The binder covered a patch of an Mth938-like domain-containing protein from Gammaproteobacteria, formed mainly by a helix and the loop leading into it. Aromatic, proline and methionine side chains made much of this surface nonpolar, with several charged residues alongside them.

Target sequence: MDLTLHKPDDTYFVRSFGPEGITVTNTVYPYSLVLSGEKLVSDWPVRSVDALDESHLEPILALEPEIVVLGTGAEHVFPEPKLLMRFYERGIGLETMTTPAACRTFNVLLSEKRNVVAALIQD

Starting minibinder, 75 residues: DPLRPLRPKQRLAFLNSLVYRPYGREKYPILKRYVDAVEAGTASMTDDEFVDEVRAVLEAGDPELAAQWDALVAQ

The two are predicted to dock like this:
């Protein structure tokens, strides 16, 4: 029986990012992710903000975040107002930025012990 | 109400999502001027008359946007 992997060294965080993808802890992911300090969703099928719809929000909302950091890719793209409203109506703080900035912001908020989820779009 | 200070920020974000999406400045030139005024400090998202003025512009362009604005403001 595996007792636990929640030691500080097993916490999900973004180690690096580059042309090969986003390195979460020790694994490179070349595609879009949703993660918290304790959970990683590596099969998030969003490749651009324009393709983001309400069904794609479920993996994010299921983690019950206090704040969400949305990485919109290489460029900052504002999602449609309807999508912003899905977070605001639940009392969730949403910040949008480029994916590299979102990776850095996630690590900072995680280190501050905030209940943060990163949704990181890669193309 | 601990969410009260966040409401003006969310209102501005709603306008940003209209103005700064592709072709948004062409489609919403009046809203761009409102965003600029808020950023310059000459208008405020806590001023009910300004918020009502924004609503009127949204409704004239797209009543669905005005309905979304109302839901946001009611929070």
């Amino acid at each position: 029986m595996d007792l636990t992997l929640h030691k500080p060294d097993d916490t999900y965080f973004v180690r690096s990012f580059g042309p090969e993808g986003i390195t979460v802890t020790n694994t490179v992911y070349p595609y879009s992710l949703v993660l918290s300090g304790e959970k990683l969703v590596s099969d998030w099928p969003v490749r651009s903000v324009d393709a983001l719809d309400e069904s794609h929000l479920e993996p994010i909302l299921a983690l019950e975040p206090e704040i969400v950091v949305l990485g919109t890719g290489a460029e900052h793209v504002f999602p449609e107002p309807k999508l912003l409203m899905r977070f605001y109506e639940r009392g969730i703080g949403l910040e949008t930025m480029t994916t590299p900035a979102a990776c850095r912001t996630f690590n900072v908020l995680l280190s501050e012990k905030r209940n943060v989820v990163a949704a990181l779009i890669q193309d | 109400d601990p969410l009260r200070p966040l409401r003006p920020k969310q209102r501005l974000a709603f306008l940003n999502s209209l103005v700064y999406r592709p072709y948004g400045r062409e489609k919403y030139p009046i809203l761009k001027r409102y965003v600029d005024a808020v950023e310059a400090g000459t208008a405020s998202m806590t001023d009910d008359e300004f918020v009502d003025e924004v609503r009127a512009v949204l409704e004239a362009g797209d009543p669905e946007l005005a309905a979304q604005w109302d839901a946001l403001v009611a929070q």

In the starting design, the binder's first helix laid Q10 against target Y88, F14 against P81 and M85, S17 and L18 against P81, and N16 and Y20 against F78. Binder K9 formed a salt bridge with target E95, and R21, in the loop after that helix, formed one with D50. From the fourth helix, L72 rested on target M85 and Y88. Every structure and every effect on binding described here came from computation, not from experiment.

The first mutant changed Q to R at position 10, and it ranked lower than its parent, the starting design. Glutamine had lain against target Y88, but the mutant could not be placed reliably on the target, so no new contacts explained the loss.

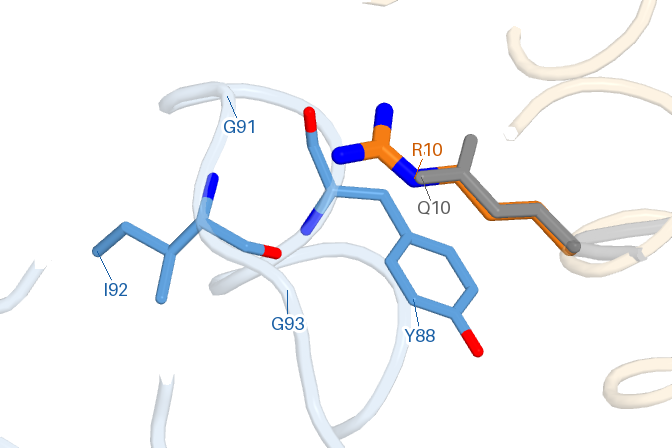
Q to R at position 10, overlaid on the parent's pose near target Y88 and I92, with the old side chain gray, the new one orange and target residues blue. These views use one predicted model apiece and draw its polar contacts as dashes; the text goes by what most predictions agree on, which may be fewer bonds.

A to L at position 13 came with Q to K at position 75, and computed binding went down. Binder A13 had only grazed target L84 and Y88, as Q75 had grazed Y88 and E89. The mutant's pose was uncertain, and neither mutation could be blamed separately.

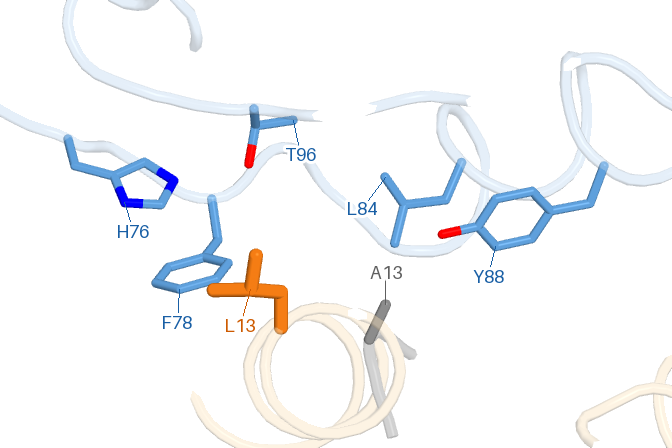
A to L at position 13, overlaid on the parent's pose near target F78, L84 and Y88.

Changing Q to L at position 10 and F to A at position 14 was expected to hurt. No dependable pose emerged. Removing the ring that covered target P81 and M85 plausibly cost nonpolar packing, although the change beside Y88 may also have mattered.

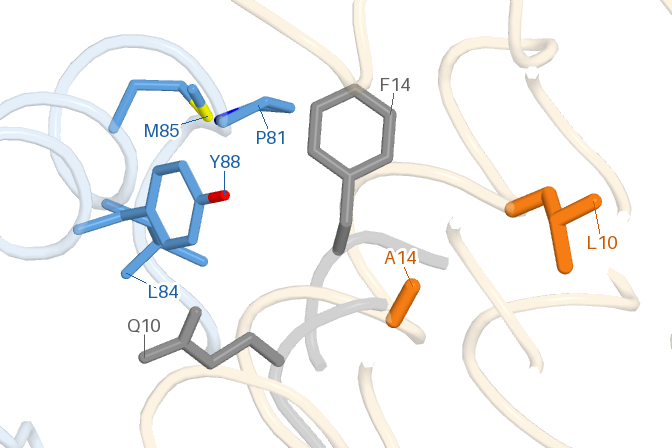
Q to L at position 10 and F to A at position 14, with target P81, L84, M85 and Y88.

With Q to L at position 68, computed binding went up sharply. The glutamine, in the fourth helix, had made only glancing contact with target P81, K82 and M85, whereas leucine settled against K82 and M85. A nonpolar side chain probably suited the methionine and the hydrocarbon stretch of the lysine better than a polar amide did. This mutant became the parent.

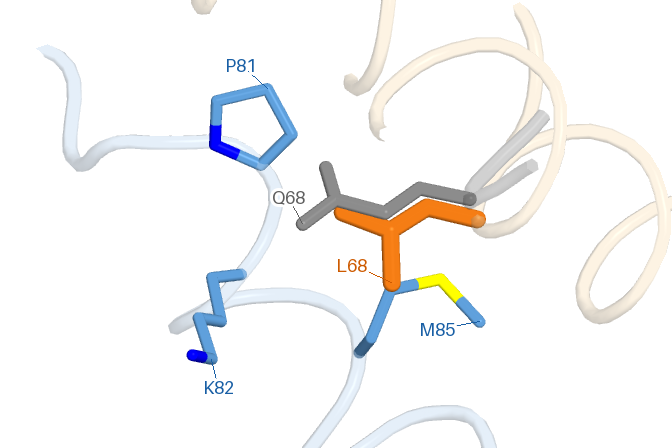
Q to L at position 68, with target P81, K82 and M85.

R to E at position 21 ranked far worse. In the parent, this arginine formed salt bridges with target D50 and E80, donated a hydrogen bond to the backbone of F78, and lay against F78 and E80. The mutant had no trustworthy pose, but a negative charge would presumably have been repelled by those acidic residues.

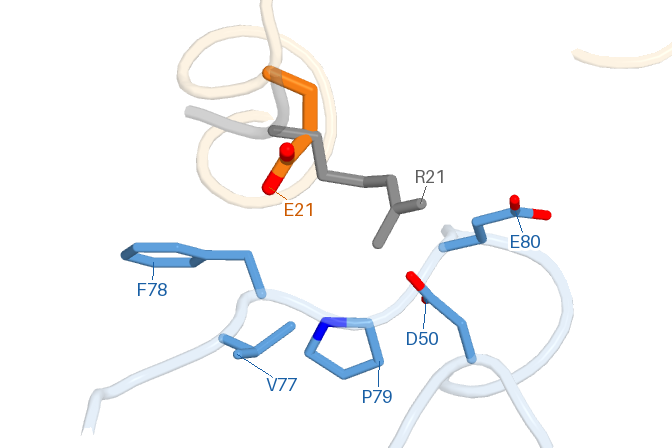
R to E at position 21, overlaid on the parent's pose near target D50, F78 and E80.

A to E at position 71 was expected to hurt. Alanine, in the fourth helix, had scarcely reached target M85, while glutamate came close to target E89, suggesting repulsion between like charges. Elsewhere, binder L65 gained contact with target P81 and binder Q75 with Y88, but R21 lost its packing against F78.

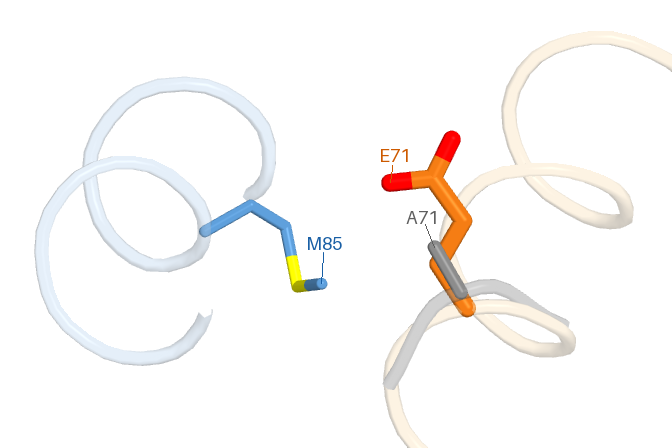
A to E at position 71, with target M85.

The next mutant combined L to I at position 6 with A to R at position 71, and it ranked higher. Neither side chain at position 6 kept contact with the target, while the new arginine formed a salt bridge with target E89. Given the result with glutamate, charge pairing was a plausible reason, though arginine was never tested alone. Both mutations joined L68 in the new parent.

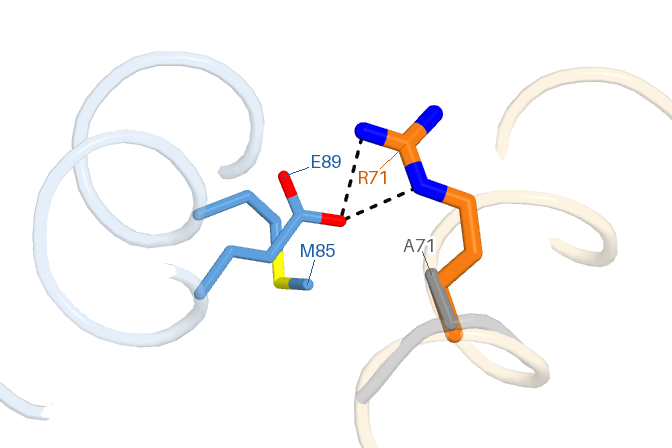
A to R at position 71, with target M85 and E89.

Computed binding went down when N to K at position 16 was paired with D to E at position 36. Lysine lay against target F78 as asparagine had, and position 36, in the second helix, made no lasting target contact in either form. The contacts left the drop unexplained.

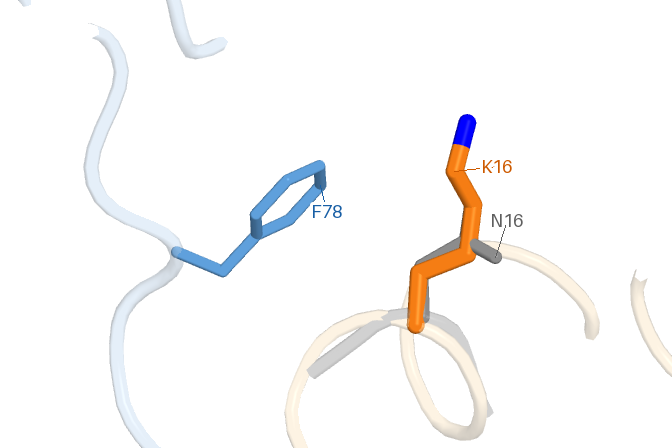
N to K at position 16, with target F78.

Q to R at position 10 together with N to K at position 16 ranked worse. The two positions kept their respective target partners, Y88 and F78, and binder S17 gained contact with target L84. A new contact therefore did not guarantee a better rank.

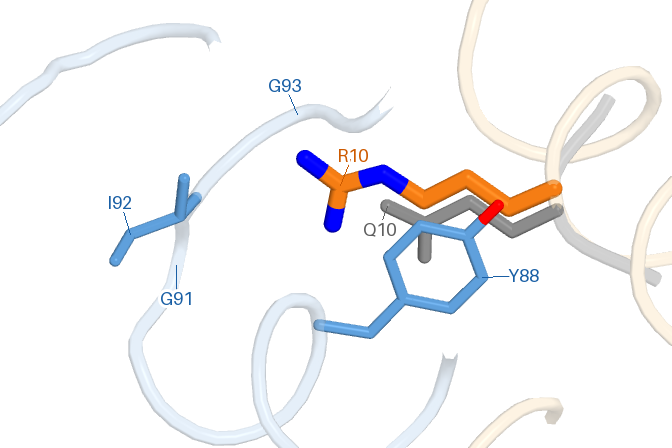
Q to R at position 10, with target Y88, G91, I92 and G93.

When Q to R at position 10 came with D to E at position 36, the mutant ranked far lower. Arginine still met target Y88, and position 36 still had no steady partner on the target. Binder S17 picked up target L84, but L18 lost P81, hinting that the first helix sat differently.

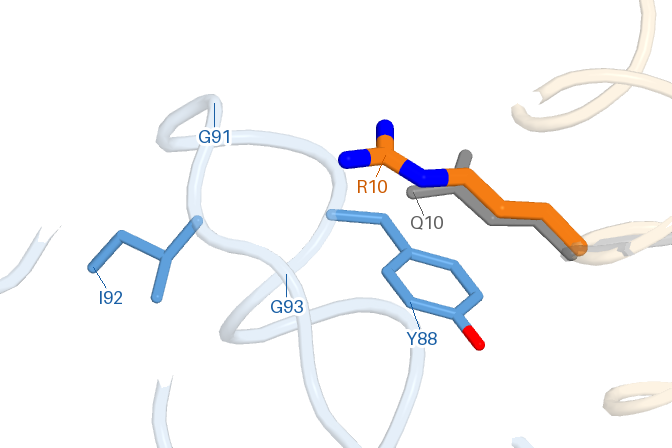
Q to R at position 10, shown beside target Y88 and G91 to G93.

Q to R at position 10 was then made alone in the current parent, and computed binding went down steeply. Contact with target Y88 survived, but binder R21 lost its salt bridge to E80, and Q75 lost a hydrogen bond that it made to the Y88 backbone in the parent. The longer, charged side chain may have disturbed the fit at a distance. It needed no help from position 36 to cause a large drop, and why the drop was smaller alongside K16 was unclear.

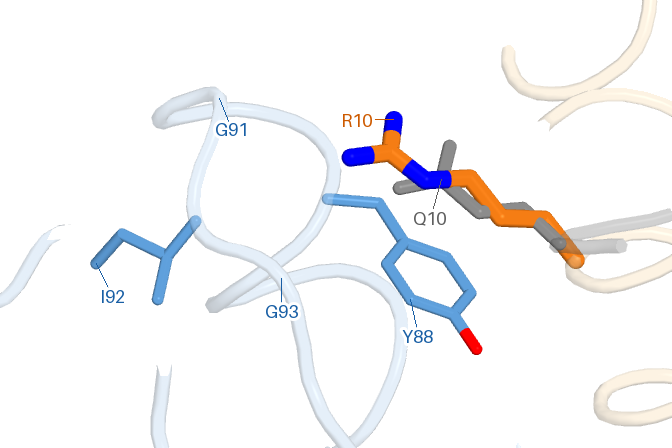
Target Y88, G91, I92 and G93 around the Q to R mutation at position 10.

On its own, N to K at position 16 ranked lower. Lysine again rested on target F78, and binder S17 gained L84. This mutation thus carried a predicted cost of its own, for which the contacts gave no clear cause.

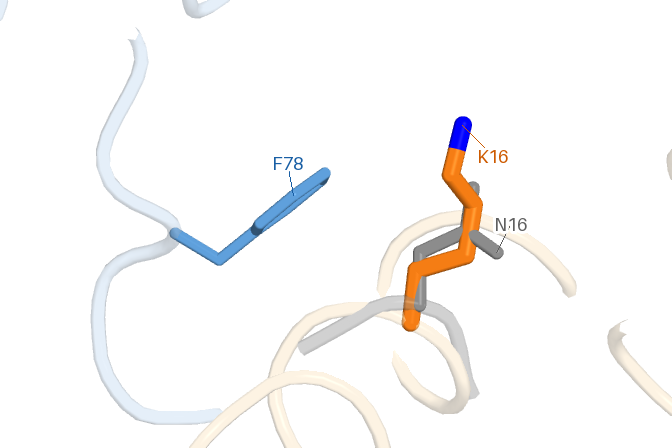
Target F78 beside the N to K mutation at position 16.

Q to F at position 10 with R to A at position 21 was expected to hurt greatly. Phenylalanine reached beyond target Y88 to L84, F87 and L94, but alanine kept none of the arginine's interactions with D50, F78 and E80. The binder shifted, its E64 gaining a salt bridge to target K82 and its Q75 losing the hydrogen bond to Y88. The missing arginine probably outweighed any benefit from the ring, though the two effects were not separated.

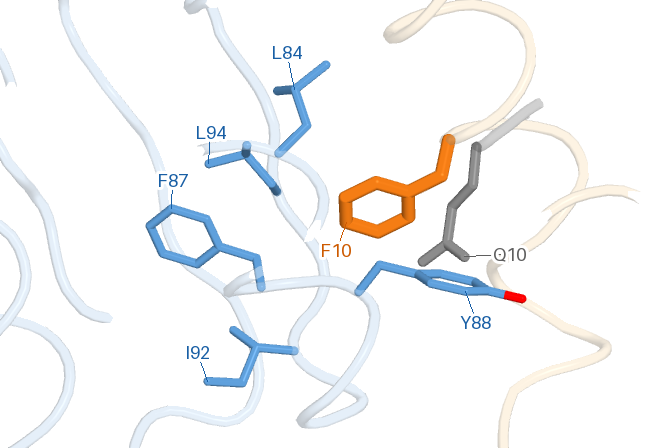
Q to F at position 10, with target L84, F87, Y88, I92 and L94.

A mutant carrying F to Y at position 14 and R to Y at position 71 ranked much worse, and its position on the target was unresolved. One mutation added a polar hydroxyl to the ring facing target P81 and M85, and the other removed the charge paired with E89. Either could have contributed.

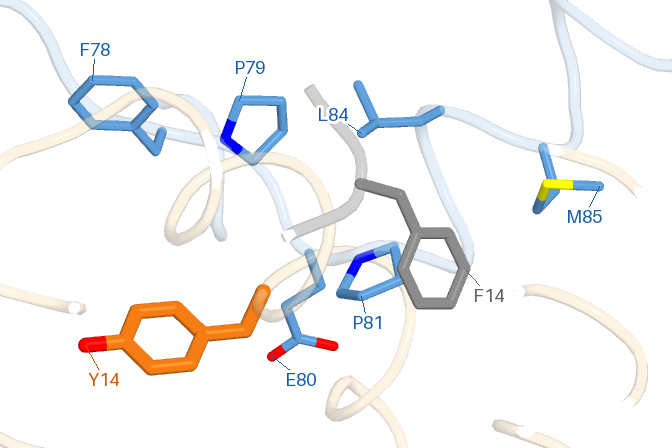
F to Y at position 14, overlaid on the parent's pose near target P81, L84 and M85.

N to Q at position 16 plus T to R at position 42 sent computed binding down. Glutamine kept the contact with target F78, and position 42, in a loop, had no stable target contact before or after. Nothing in these contacts accounted for the result.

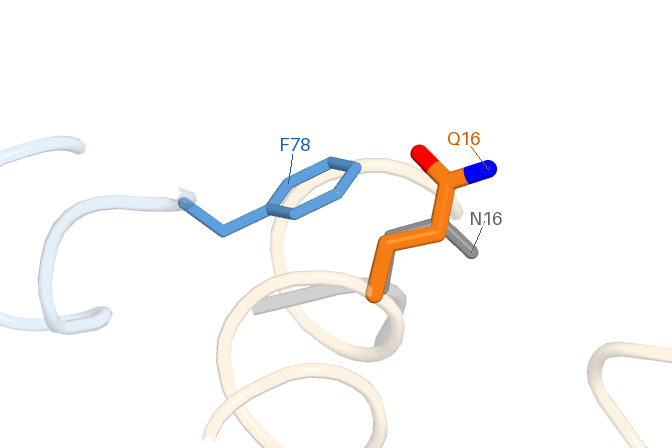
N to Q at position 16, with target F78.

With R to W at position 21, the design ranked far lower and could not be positioned with confidence. Tryptophan offered a broad surface but no charge for target D50 and E80, which suggested that bulk could not stand in for arginine's salt bridges.

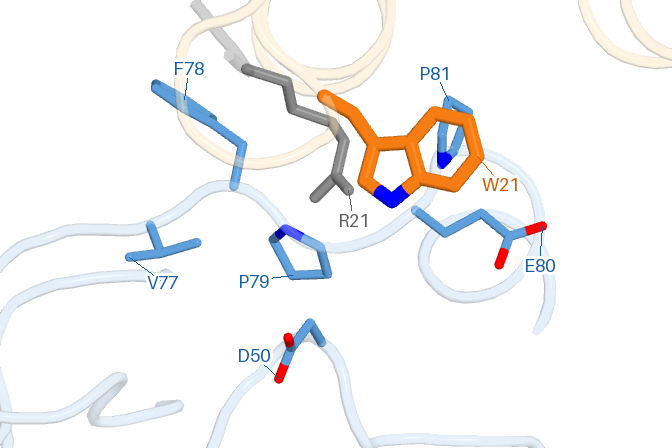
R to W at position 21, with target D50, F78 and E80.

S to W at position 17 was expected to hurt badly. The small serine had sat against target P81, and the mutant yielded no reliable pose. There was probably too little room between the first helix and the proline for so large a ring.

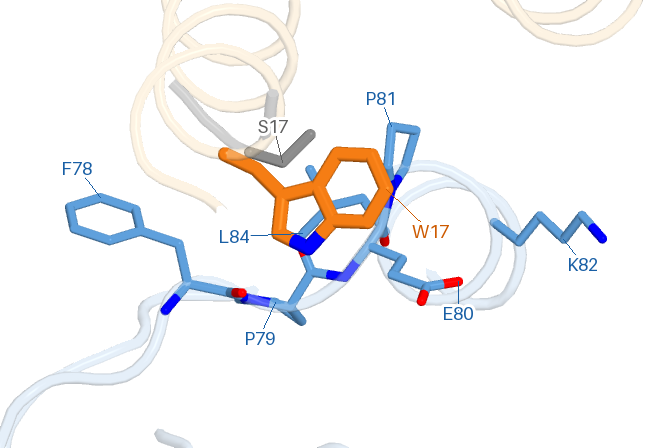
S to W at position 17, overlaid on the parent's pose near target F78, P81 and L84.

After A to P at position 13, computed binding went down a long way. Alanine had only brushed target L84 and Y88, yet the mutant's placement was uncertain. Proline lacks the backbone NH needed for helical hydrogen bonding, so it may have distorted the first helix.

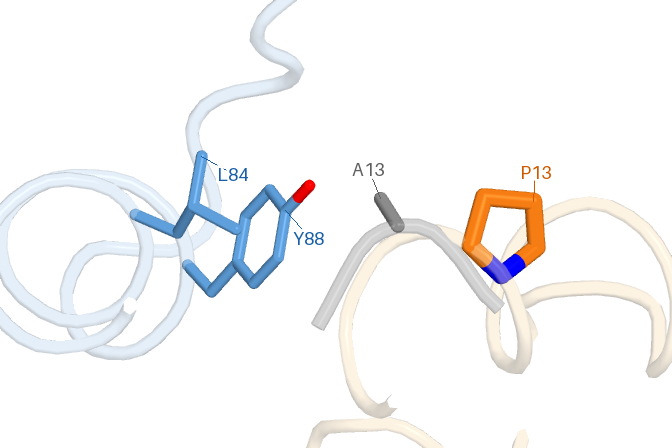
A to P at position 13, overlaid on the parent's pose near target L84 and Y88.

The best design overall carried L to I at position 6, Q to L at position 68 and A to R at position 71. It ranked far higher than the start, and its interface was predicted with confidence.

Final sequence: DPLRPIRPKQRLAFLNSLVYRPYGREKYPILKRYVDAVEAGTASMTDDEFVDEVRAVLEAGDPELAALWDRLVAQ

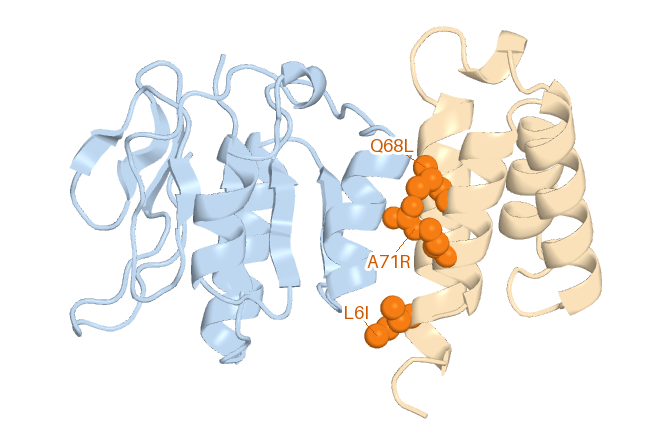
The whole final complex, with the target pale blue, the binder pale orange and the side chains that differ from the start as orange spheres.

Taken together, the predictions favored a binder that covered the target's nonpolar residues and met the neighboring acids with positive charge. The clearest gain was leucine at position 68, against target K82 and M85, complementing binder F14 on P81 and M85 and binder L72 on M85 and Y88. Arginine was strongly favored at position 21, facing target D50, E80 and the F78 backbone. Arginine at position 71 appeared to suit target E89, although it was only seen together with isoleucine at position 6.

Along the first helix, the predictions favored keeping glutamine at 10 against target Y88, asparagine at 16 against F78, and small residues at 13 and 17. Binder L18 and Y20 also covered target P81 and F78, respectively, but were never varied. The changes to avoid were acidic residues at 21 or 71, other replacements of R21, arginine at 10, lysine at 16, a bulky ring at 17 and proline at 13.